The binding site on phage tail protein E poses a problem of mixed chemistry. Leucine, valine and phenylalanine side chains lie close to charged glutamates and arginines, so a binder has to cover an oily surface without leaving nearby polar groups cut off from both water and partners.

Target sequence: MNEAKQLQEDLGVNTVVKLKYPVRLATGQMLDQVTVRRLCVGDLRAVSHLTNEAEQELALFARMTGMIPEDLDCLDLVDWKQLQETFRRFTESDQNK

Starting minibinder, 63 residues: SAQYAADLRAAKEIVKNQPEKRKFYRKFLPILIGNPVEEPGEEEREEYDEKILERIEELLAQQ

A model of the two together, with the target as the first chain:
């Protein structure tokens, strides 16, 4: 079936990141993958009022993933690194066009 | 768009004049605006910031 492929094409800008270590969300639900949207300069501005660098990065990644910061704090560092790498690839994806 | 231009002007001001926020923008903004110089050594940070500002001006000129 093509539902997953069709959904990805419909969204156009999303990437799915498979978590190596699933996380239990605040709702009690287990999450084993994260949908990542591309960010824009406005997303930086939206969190630029924060002065703590770690808080700024957490808030930025909350915007990127649609996750609340509390749930993001529960990610394994390996999966956090995957999110950082996915964010960095936004420039590479634009270059491949 | 007017919002994109406003966001770019705010980024420009932050990189130029707001040391507390500059580190955050230096880390993430180049990825979003598509013009980081090849990964510089830490000693080349001022030149890197100048490239960021130059790219912002290019984008603003296209608005």
């Amino acid at each position: 079936m093509n539902e997953a492929k069709q959904l990805q094409e419909d969204l156009g800008v999303n990437t799915v990141v498979k978590l190596k270590y699933p996380v239990r969300l605040a709702t009690g639900q287990m999450l084993d993958q994260v949908t990542v949207r591309r960010l824009c300069v406005g997303d930086l501005r939206a969190v630029s009022h924060l002065t703590n660098e770690a808080e700024q990065e957490l808030a930025l990644f909350a915007r990127m993933t649609g996750m609340i910061p509390e749930d993001l704090d529960c990610l394994d560092l390996v999966d956090w690194k995957q999110l950082q790498e996915t964010f960095r690839r936004f420039t590479e994806s634009d270059q491949n066009k | 768009s007017a919002q994109y231009a406003a966001d770019l002007r705010a980024a420009k001001e932050i990189v130029k004049n707001q040391p507390e926020k500059r580190k955050f923008y230096r880390k993430f903004l180049p990825i979003l605006i598509g013009n980081p110089v090849e990964e510089p050594g830490e000693e080349e940070r001022e030149e890197y910031d100048e490239k960021i500002l130059e790219r912002i001006e290019e984008l603003l000129a296209q608005q």

All structures and outcomes here are computed predictions, and none is a laboratory measurement.

At the start, the binder's first helix lies against target Val41, Gly42 and Arg45. Its second helix covers target Leu44, Leu60, Phe61 and Phe87 and reaches Glu53 and Glu57. Each variant is made from the best design so far, called the parent, and is compared with it.

## Variant 1: position 28

After the F28Y swap, does predicted binding go down?

Result: No, it goes up, and this variant becomes the parent. Binder Phe28, in the second helix, nestles among target Leu44, Glu57, Leu60, Phe61 and Phe87. Tyrosine keeps those contacts and adds a hydrogen bond to Glu57. The likely benefit is that the ring still covers the nonpolar surface while the hydroxyl satisfies an acid beside it.

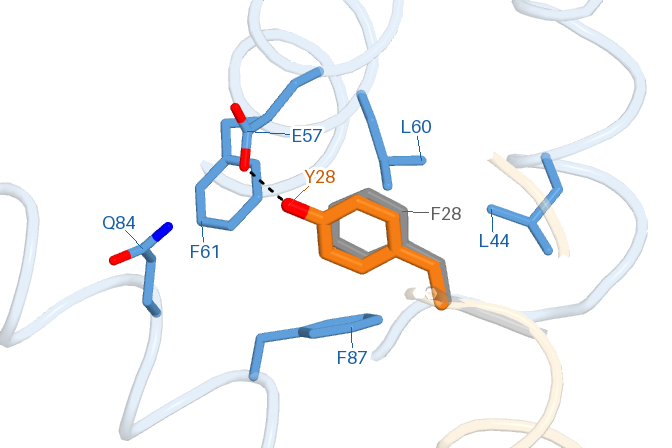
F28Y, with the old side chain in gray, the new one in orange and target residues including Leu44, Glu57 and Phe87 in blue. Only one of the repeated predictions is pictured each time, with dashes for its possible hydrogen bonds; the text counts only contacts that most of the models share.

## Variant 2: position 35

Does N35L strengthen the modelled binding?

Result: Yes, it does, and the swap is carried forward. Binder position 35 lies in a loop, where neither asparagine nor leucine makes a lasting contact with the target. The contacts do not explain this gain.

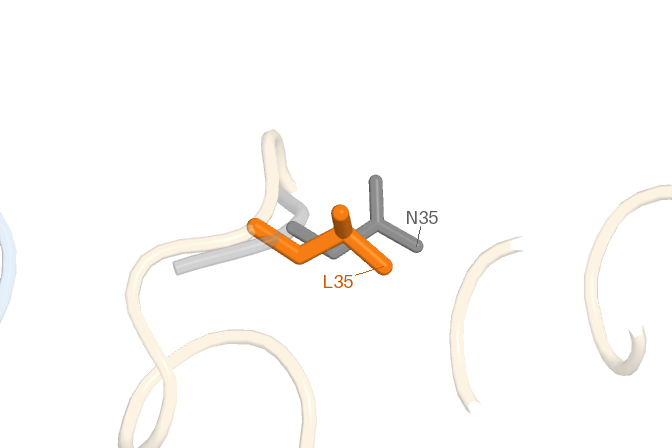
N35L, with no target residue near enough to be drawn.

## Variant 3: position 14

True or false: would I14L boost the predicted affinity?

Result: False; predicted affinity falls sharply. Binder Ile14, in the first helix, only grazes target Ser48, yet with leucine the binder cannot be placed with confidence. These side chains differ only in branching, so packing within the binder may be involved, though the target contacts offer no explanation.

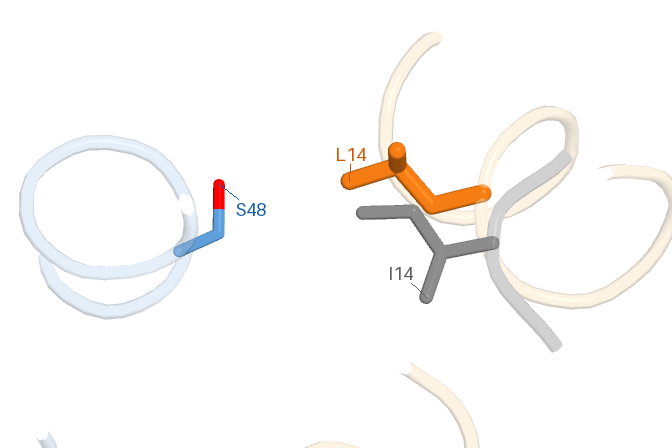
I14L beside target Ser48.

## Variant 4: position 21

With K21H in place, is binding expected to drop?

Result: Yes, it is expected to drop. Binder Lys21, in the second helix, rests against target Ser48, whereas histidine hydrogen-bonds to the backbone of Ser48 and Leu50. New hydrogen bonds must pay for the water they displace, and here they may not make up for losing lysine's reach or charge.

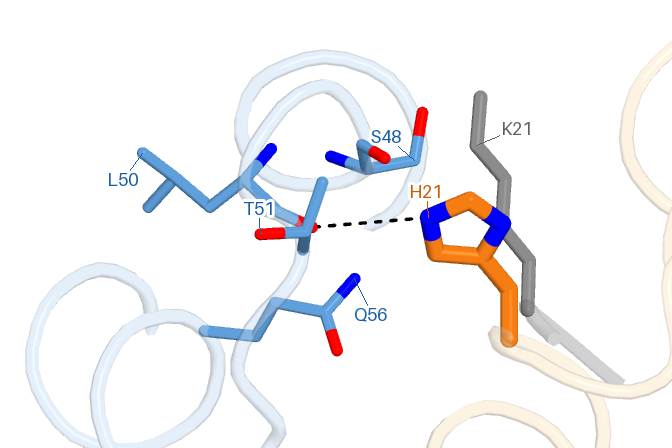
K21H near target Ser48, Leu50, Thr51 and Gln56.

## Variant 5: position 10

Does A10E tighten the computed binding?

Result: No, computed binding gets weaker. Binder Ala10, in the first helix, touches target Arg45. Glutamate keeps that contact but forms no salt bridge, despite its opposite charge. It probably bears the cost of bringing a charge to the interface without gaining a well-placed partner.

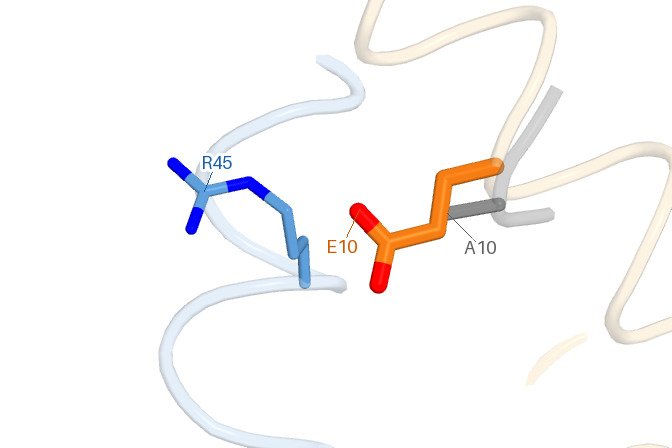
A10E beside target Arg45.

## Variant 6: position 25

Is it true that Y25L would raise the modelled affinity?

Result: False; modelled affinity is much lower. In the parent, binder Tyr25 leans from the second helix onto target Leu44 and Ser48 and hydrogen-bonds to the backbone of Arg45. With leucine, no reliable complex emerges. Hydrophobicity alone seems insufficient here, since leucine offers neither the flat ring nor the hydroxyl.

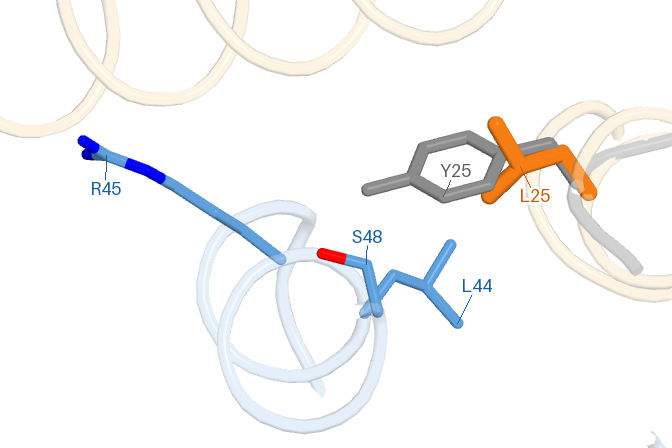
Y25L with target Leu44, Arg45 and Ser48.

## Variant 7: position 32

After L32Y, does the predicted binding decline?

Result: Yes, it declines steeply. Binder Leu32, in the second helix, fits among target Leu39, Val41, Leu44 and Phe87, and the tyrosine variant has no dependable bound position. These neighbors are all nonpolar, so a larger ring may crowd them while its hydroxyl finds no side chain to pair with.

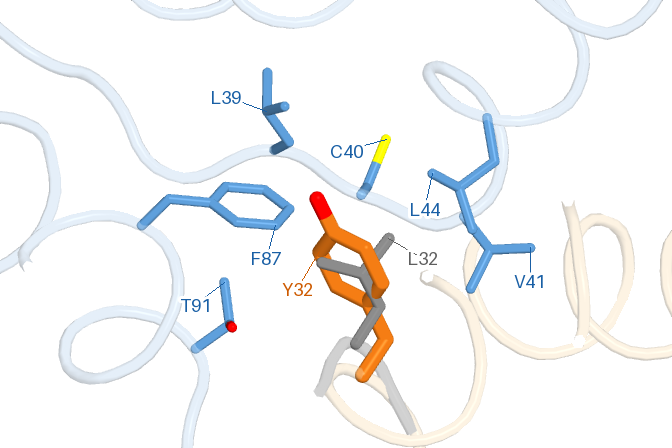
L32Y among target residues including Leu39, Val41, Leu44 and Phe87.

## Variant 8: position 28

Does Y28R make the predicted binding stronger?

Result: No, it becomes far weaker. Binder Tyr28 hydrogen-bonds to target Glu57 while covering Leu44, Leu60, Phe61 and Phe87. Arginine could in principle pair with that glutamate, but the binder's placement becomes uncertain. Burying a charge among so many nonpolar groups is probably too costly.

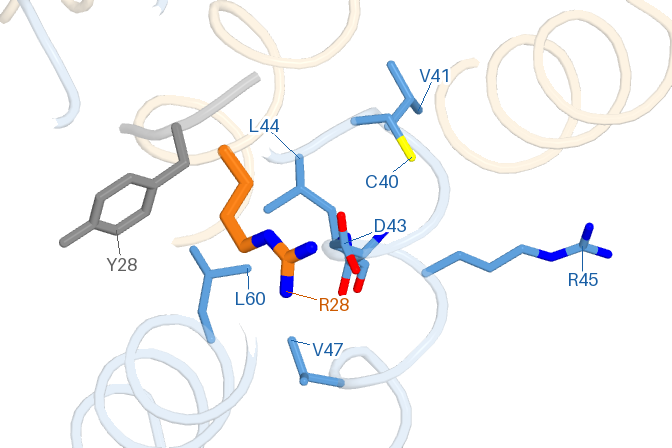
The Y28R variant laid onto the parent's pose, near target residues including Val41, Leu44 and Leu60.

## Variant 9: positions 7 and 27

True or false: would D7A+K27L improve the computed affinity?

Result: False; computed affinity drops a long way. In the parent, binder Asp7 on the first helix touches target Val41 and Gly42 and forms a salt bridge with Arg45. Binder Lys27 on the second helix pairs with target Glu57. The swaps remove both charges, and no convincing complex remains. Lost charge pairing is a plausible cause, but the share of each swap is unknown.

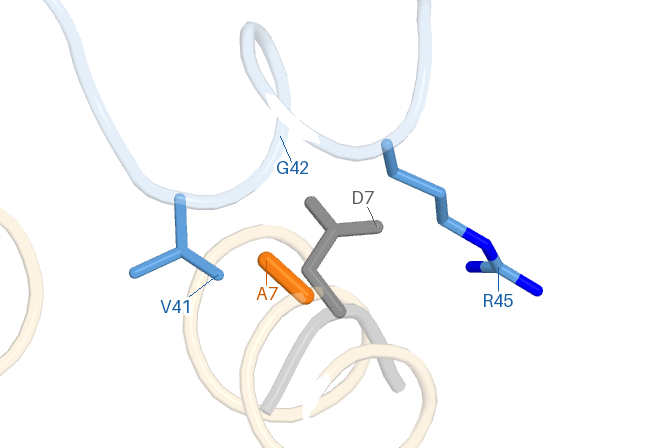
D7A, with the variant laid onto the parent's pose beside target Val41, Gly42 and Arg45.

## Variant 10: position 24

Once F24K is made, does modelled binding go down?

Result: Yes, by a large margin. Binder Phe24, in the second helix, presses against target Leu44, Val47, Gln56 and Leu60. With lysine, the binder has no trustworthy placement. A flexible, charged chain is presumably a poor substitute for a broad ring on this mostly oily patch.

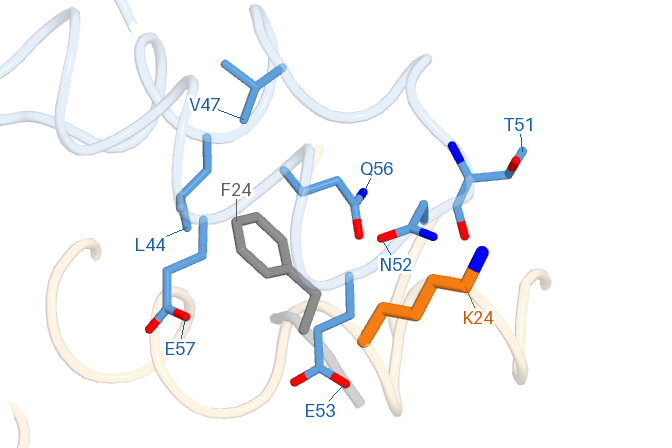
The F24K variant laid onto the parent's pose, with target residues including Leu44, Val47, Glu53 and Gln56.

## Variant 11: positions 11 and 21

Does A11L+K21R strengthen the predicted binding?

Result: Yes, greatly, and both swaps join the parent. In the first helix, binder Ala11 only brushes target Val41, whereas leucine reaches Leu44. Binder Lys21 lies against target Ser48, whereas arginine hydrogen-bonds to the backbone of Ser48 and Leu50 and touches Thr51.

Nearby contacts shift too. Binder Tyr4 and Leu8 now meet target Val41, binder Asp7 trades its packing against target Val41 and Gly42 for Arg45, and binder Tyr25 leaves target Leu44. Fuller nonpolar coverage and arginine's grip on the loop may both help, but neither swap is tested alone. Histidine at binder position 21 reaches the same backbone and fares worse, so those hydrogen bonds are no guarantee.

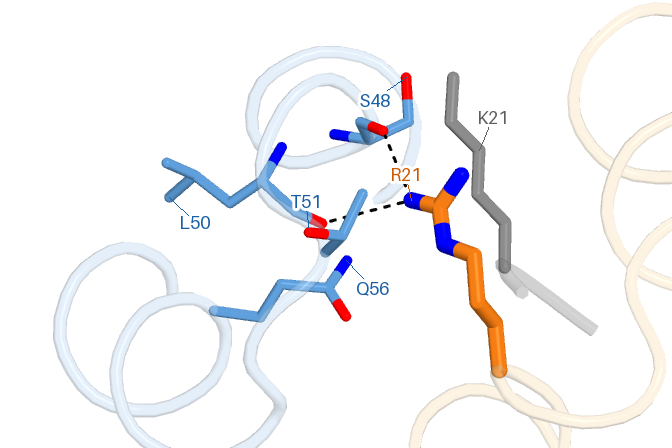
K21R near target Ser48, Leu50, Thr51 and Gln56.

## Variant 12: position 28

After Y28F in this new parent, is binding expected to fall?

Result: Yes, it is expected to fall. Binder Tyr28 now hydrogen-bonds to target Glu57 and Gln84. Phenylalanine stays against target Leu39, Leu44 and Leu60 and picks up Phe61, but loses Glu57, Gln84, Phe87 and Arg88. Binder Lys27 and Glu39 also let go of target Arg88, and binder Phe24 leaves target Leu60. Because only the hydroxyl is removed, this supports its value in a second setting, perhaps as an anchor for the surrounding contacts.

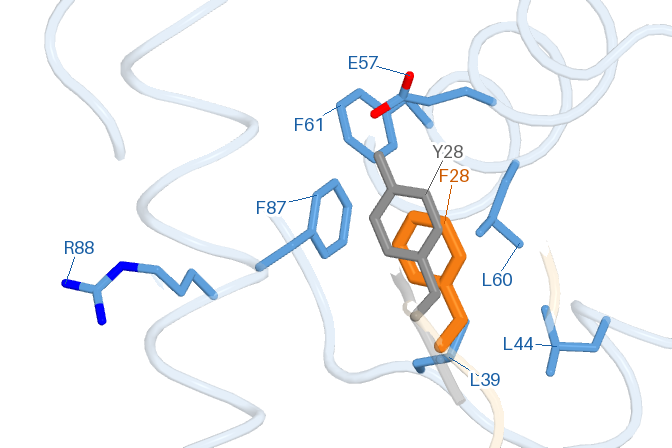
Y28F among target residues including Leu44, Glu57, Phe61 and Arg88.

## Variant 13: positions 24 and 29

Is it true that F24A+L29V would increase the predicted affinity?

Result: False; predicted affinity is far lower. Binder Phe24 spans target Leu44, Val47, Glu53, Gln56, Glu57 and Leu60, while binder Leu29, on the same helix, also meets Leu44. With both shortened, the complex is no longer predicted with confidence. The swaps probably leave gaps in the nonpolar core of the interface, though their effects cannot be separated.

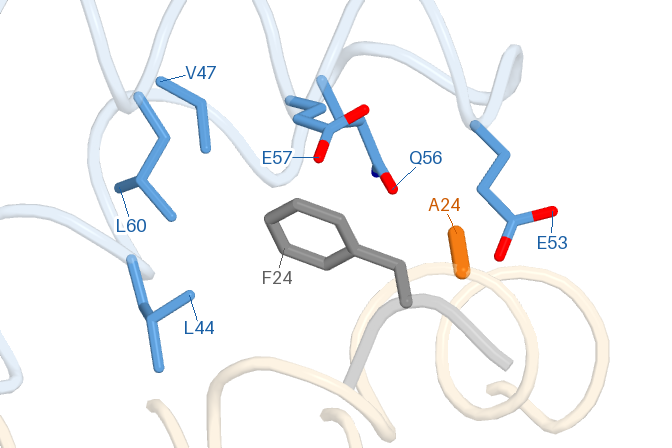
F24A with target residues including Leu44, Val47, Gln56 and Leu60.

## Variant 14: positions 7 and 27

Does D7M+K27Q give stronger modelled binding?

Result: No, modelled binding is much weaker. Binder Asp7 forms a salt bridge with target Arg45. Binder Lys27 pairs with target Glu53 and Glu57, and its backbone hydrogen-bonds to Arg88. The variant finds no reliable docking position. Glutamine is polar, but neither it nor methionine is charged, which again suggests that at least one of these charges matters.

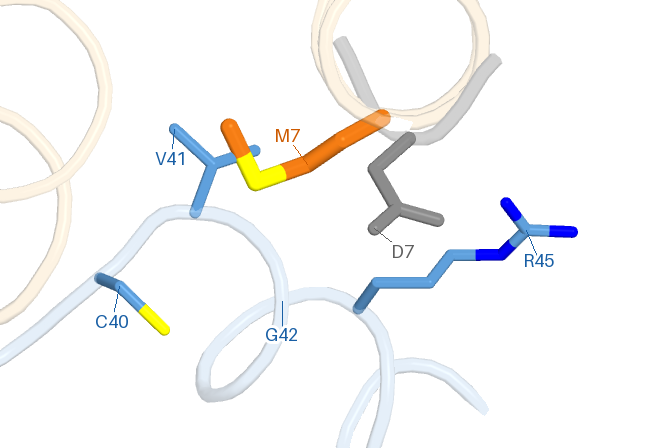
D7M, with the variant laid onto the parent's pose near target Cys40, Val41, Gly42 and Arg45.

## Variant 15: positions 7 and 25

True or false: would D7Y+Y25W lift the expected affinity?

Result: False; expected affinity falls heavily. In the parent, binder Asp7 pairs with target Arg45, and binder Tyr25 now hydrogen-bonds to target Gln56. The variant's bound arrangement is uncertain. Tyrosine cannot replace the acid's charge, and tryptophan is bulkier than tyrosine and lacks its hydroxyl, so either swap or both could be responsible.

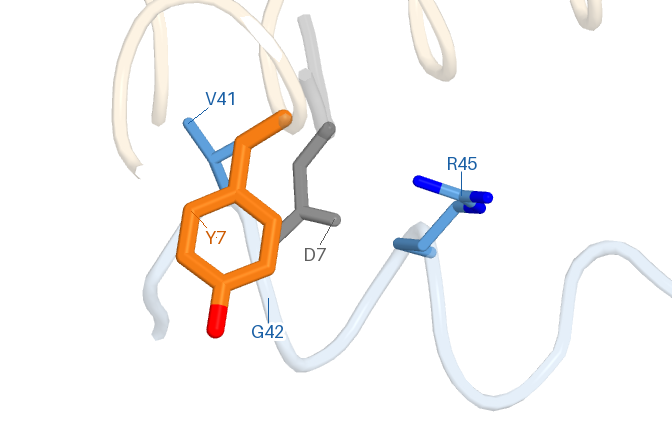
D7Y, with the variant laid onto the parent's pose beside target Val41, Gly42 and Arg45.

## Variant 16: positions 7 and 21

With D7Y+R21M, does the computed binding weaken?

Result: Yes, it weakens severely. Binder Asp7 holds target Arg45, and binder Arg21 engages the target loop at Ser48, Leu50 and Thr51. After the swaps, no clear binding mode survives. Methionine is long, but its side chain cannot donate arginine's hydrogen bonds. That loss may add to the missing salt bridge, although this pair cannot show how much.

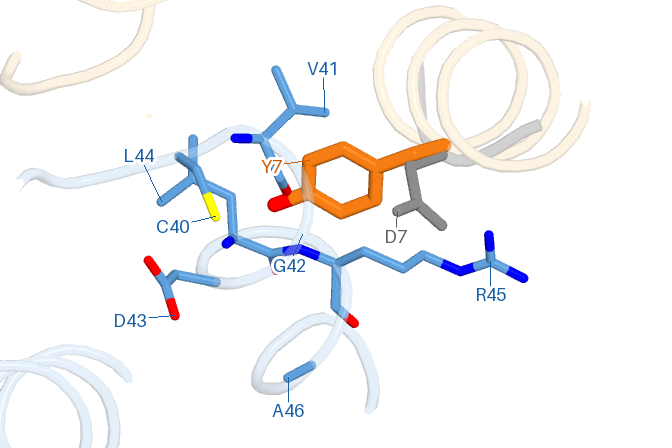
D7Y, with the variant laid onto the parent's pose near target residues including Val41, Asp43 and Arg45.

## Variant 17: positions 27 and 37

Does K27H+V37Q strengthen the predicted binding?

Result: No, predicted binding gets weaker. Histidine at binder position 27 still hydrogen-bonds to target Arg88 but lacks lysine's salt bridges to Glu53 and Glu57. Binder loop position 37 only skims target Arg88, as valine or as glutamine. Binder Lys23, Tyr28 and Glu39 also lose polar links to target Glu53, Gln84 and Arg88, respectively. The contacts point toward the shorter, mostly neutral histidine as the cause, but it is not tested alone.

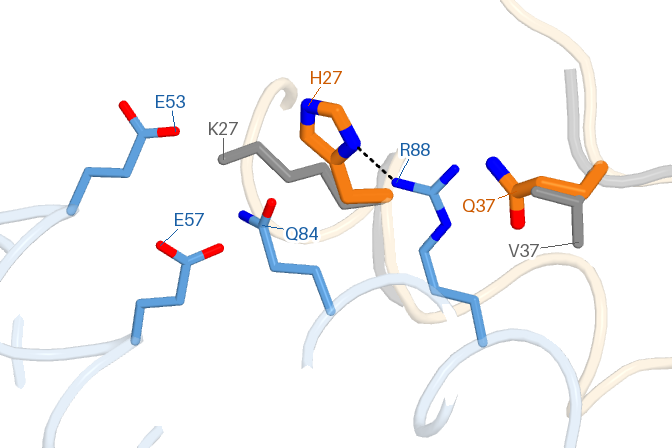
K27H+V37Q with target Glu53, Glu57, Gln84 and Arg88.

## What this target wants

The best design is variant 11, which carries A11L+K21R+F28Y+N35L and is predicted to bind far better than the start.

Final sequence: SAQYAADLRALKEIVKNQPERRKFYRKYLPILIGLPVEEPGEEEREEYDEKILERIEELLAQQ

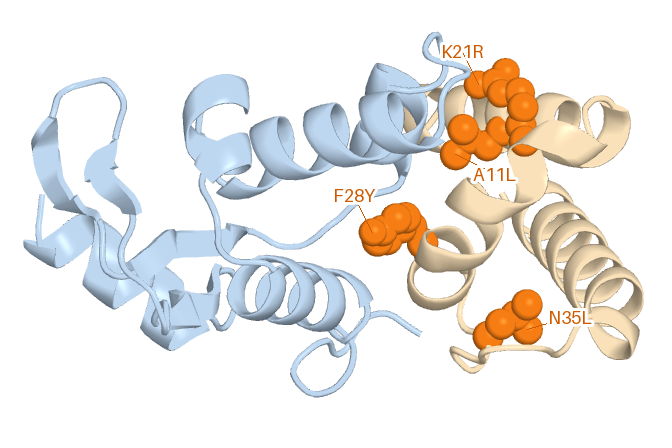
The whole final complex, with the target in pale blue, the binder in pale orange and side chains that differ from the start as orange spheres.

The predictions favor a nonpolar core around target Leu44, supplied by binder Leu11, Phe24, Tyr28, Leu29 and Leu32. Binder position 28 does best with tyrosine, whose hydroxyl reaches target Glu57 and Gln84, and position 25 prefers tyrosine to leucine. Binder Ile14 and Leu35 are also favored, for reasons the contacts leave open.

Around that core, the predictions favor matched charges: binder Asp7 facing target Arg45, and binder Lys23 and Lys27 facing the acidic patch of target Glu53 and Glu57. Binder Arg21 holds the backbone of the target loop. The support for Asp7, Leu11, Arg21, Lys27 and Leu29 comes from paired swaps, and that for Lys23 from contacts alone.

On the binder, the predictions argue against a positive charge at 24 or 28, tyrosine at 32, glutamate at 10 and histidine at 21. They also argue against shrinking 24 and 29 together, or removing the charges at both 7 and 27.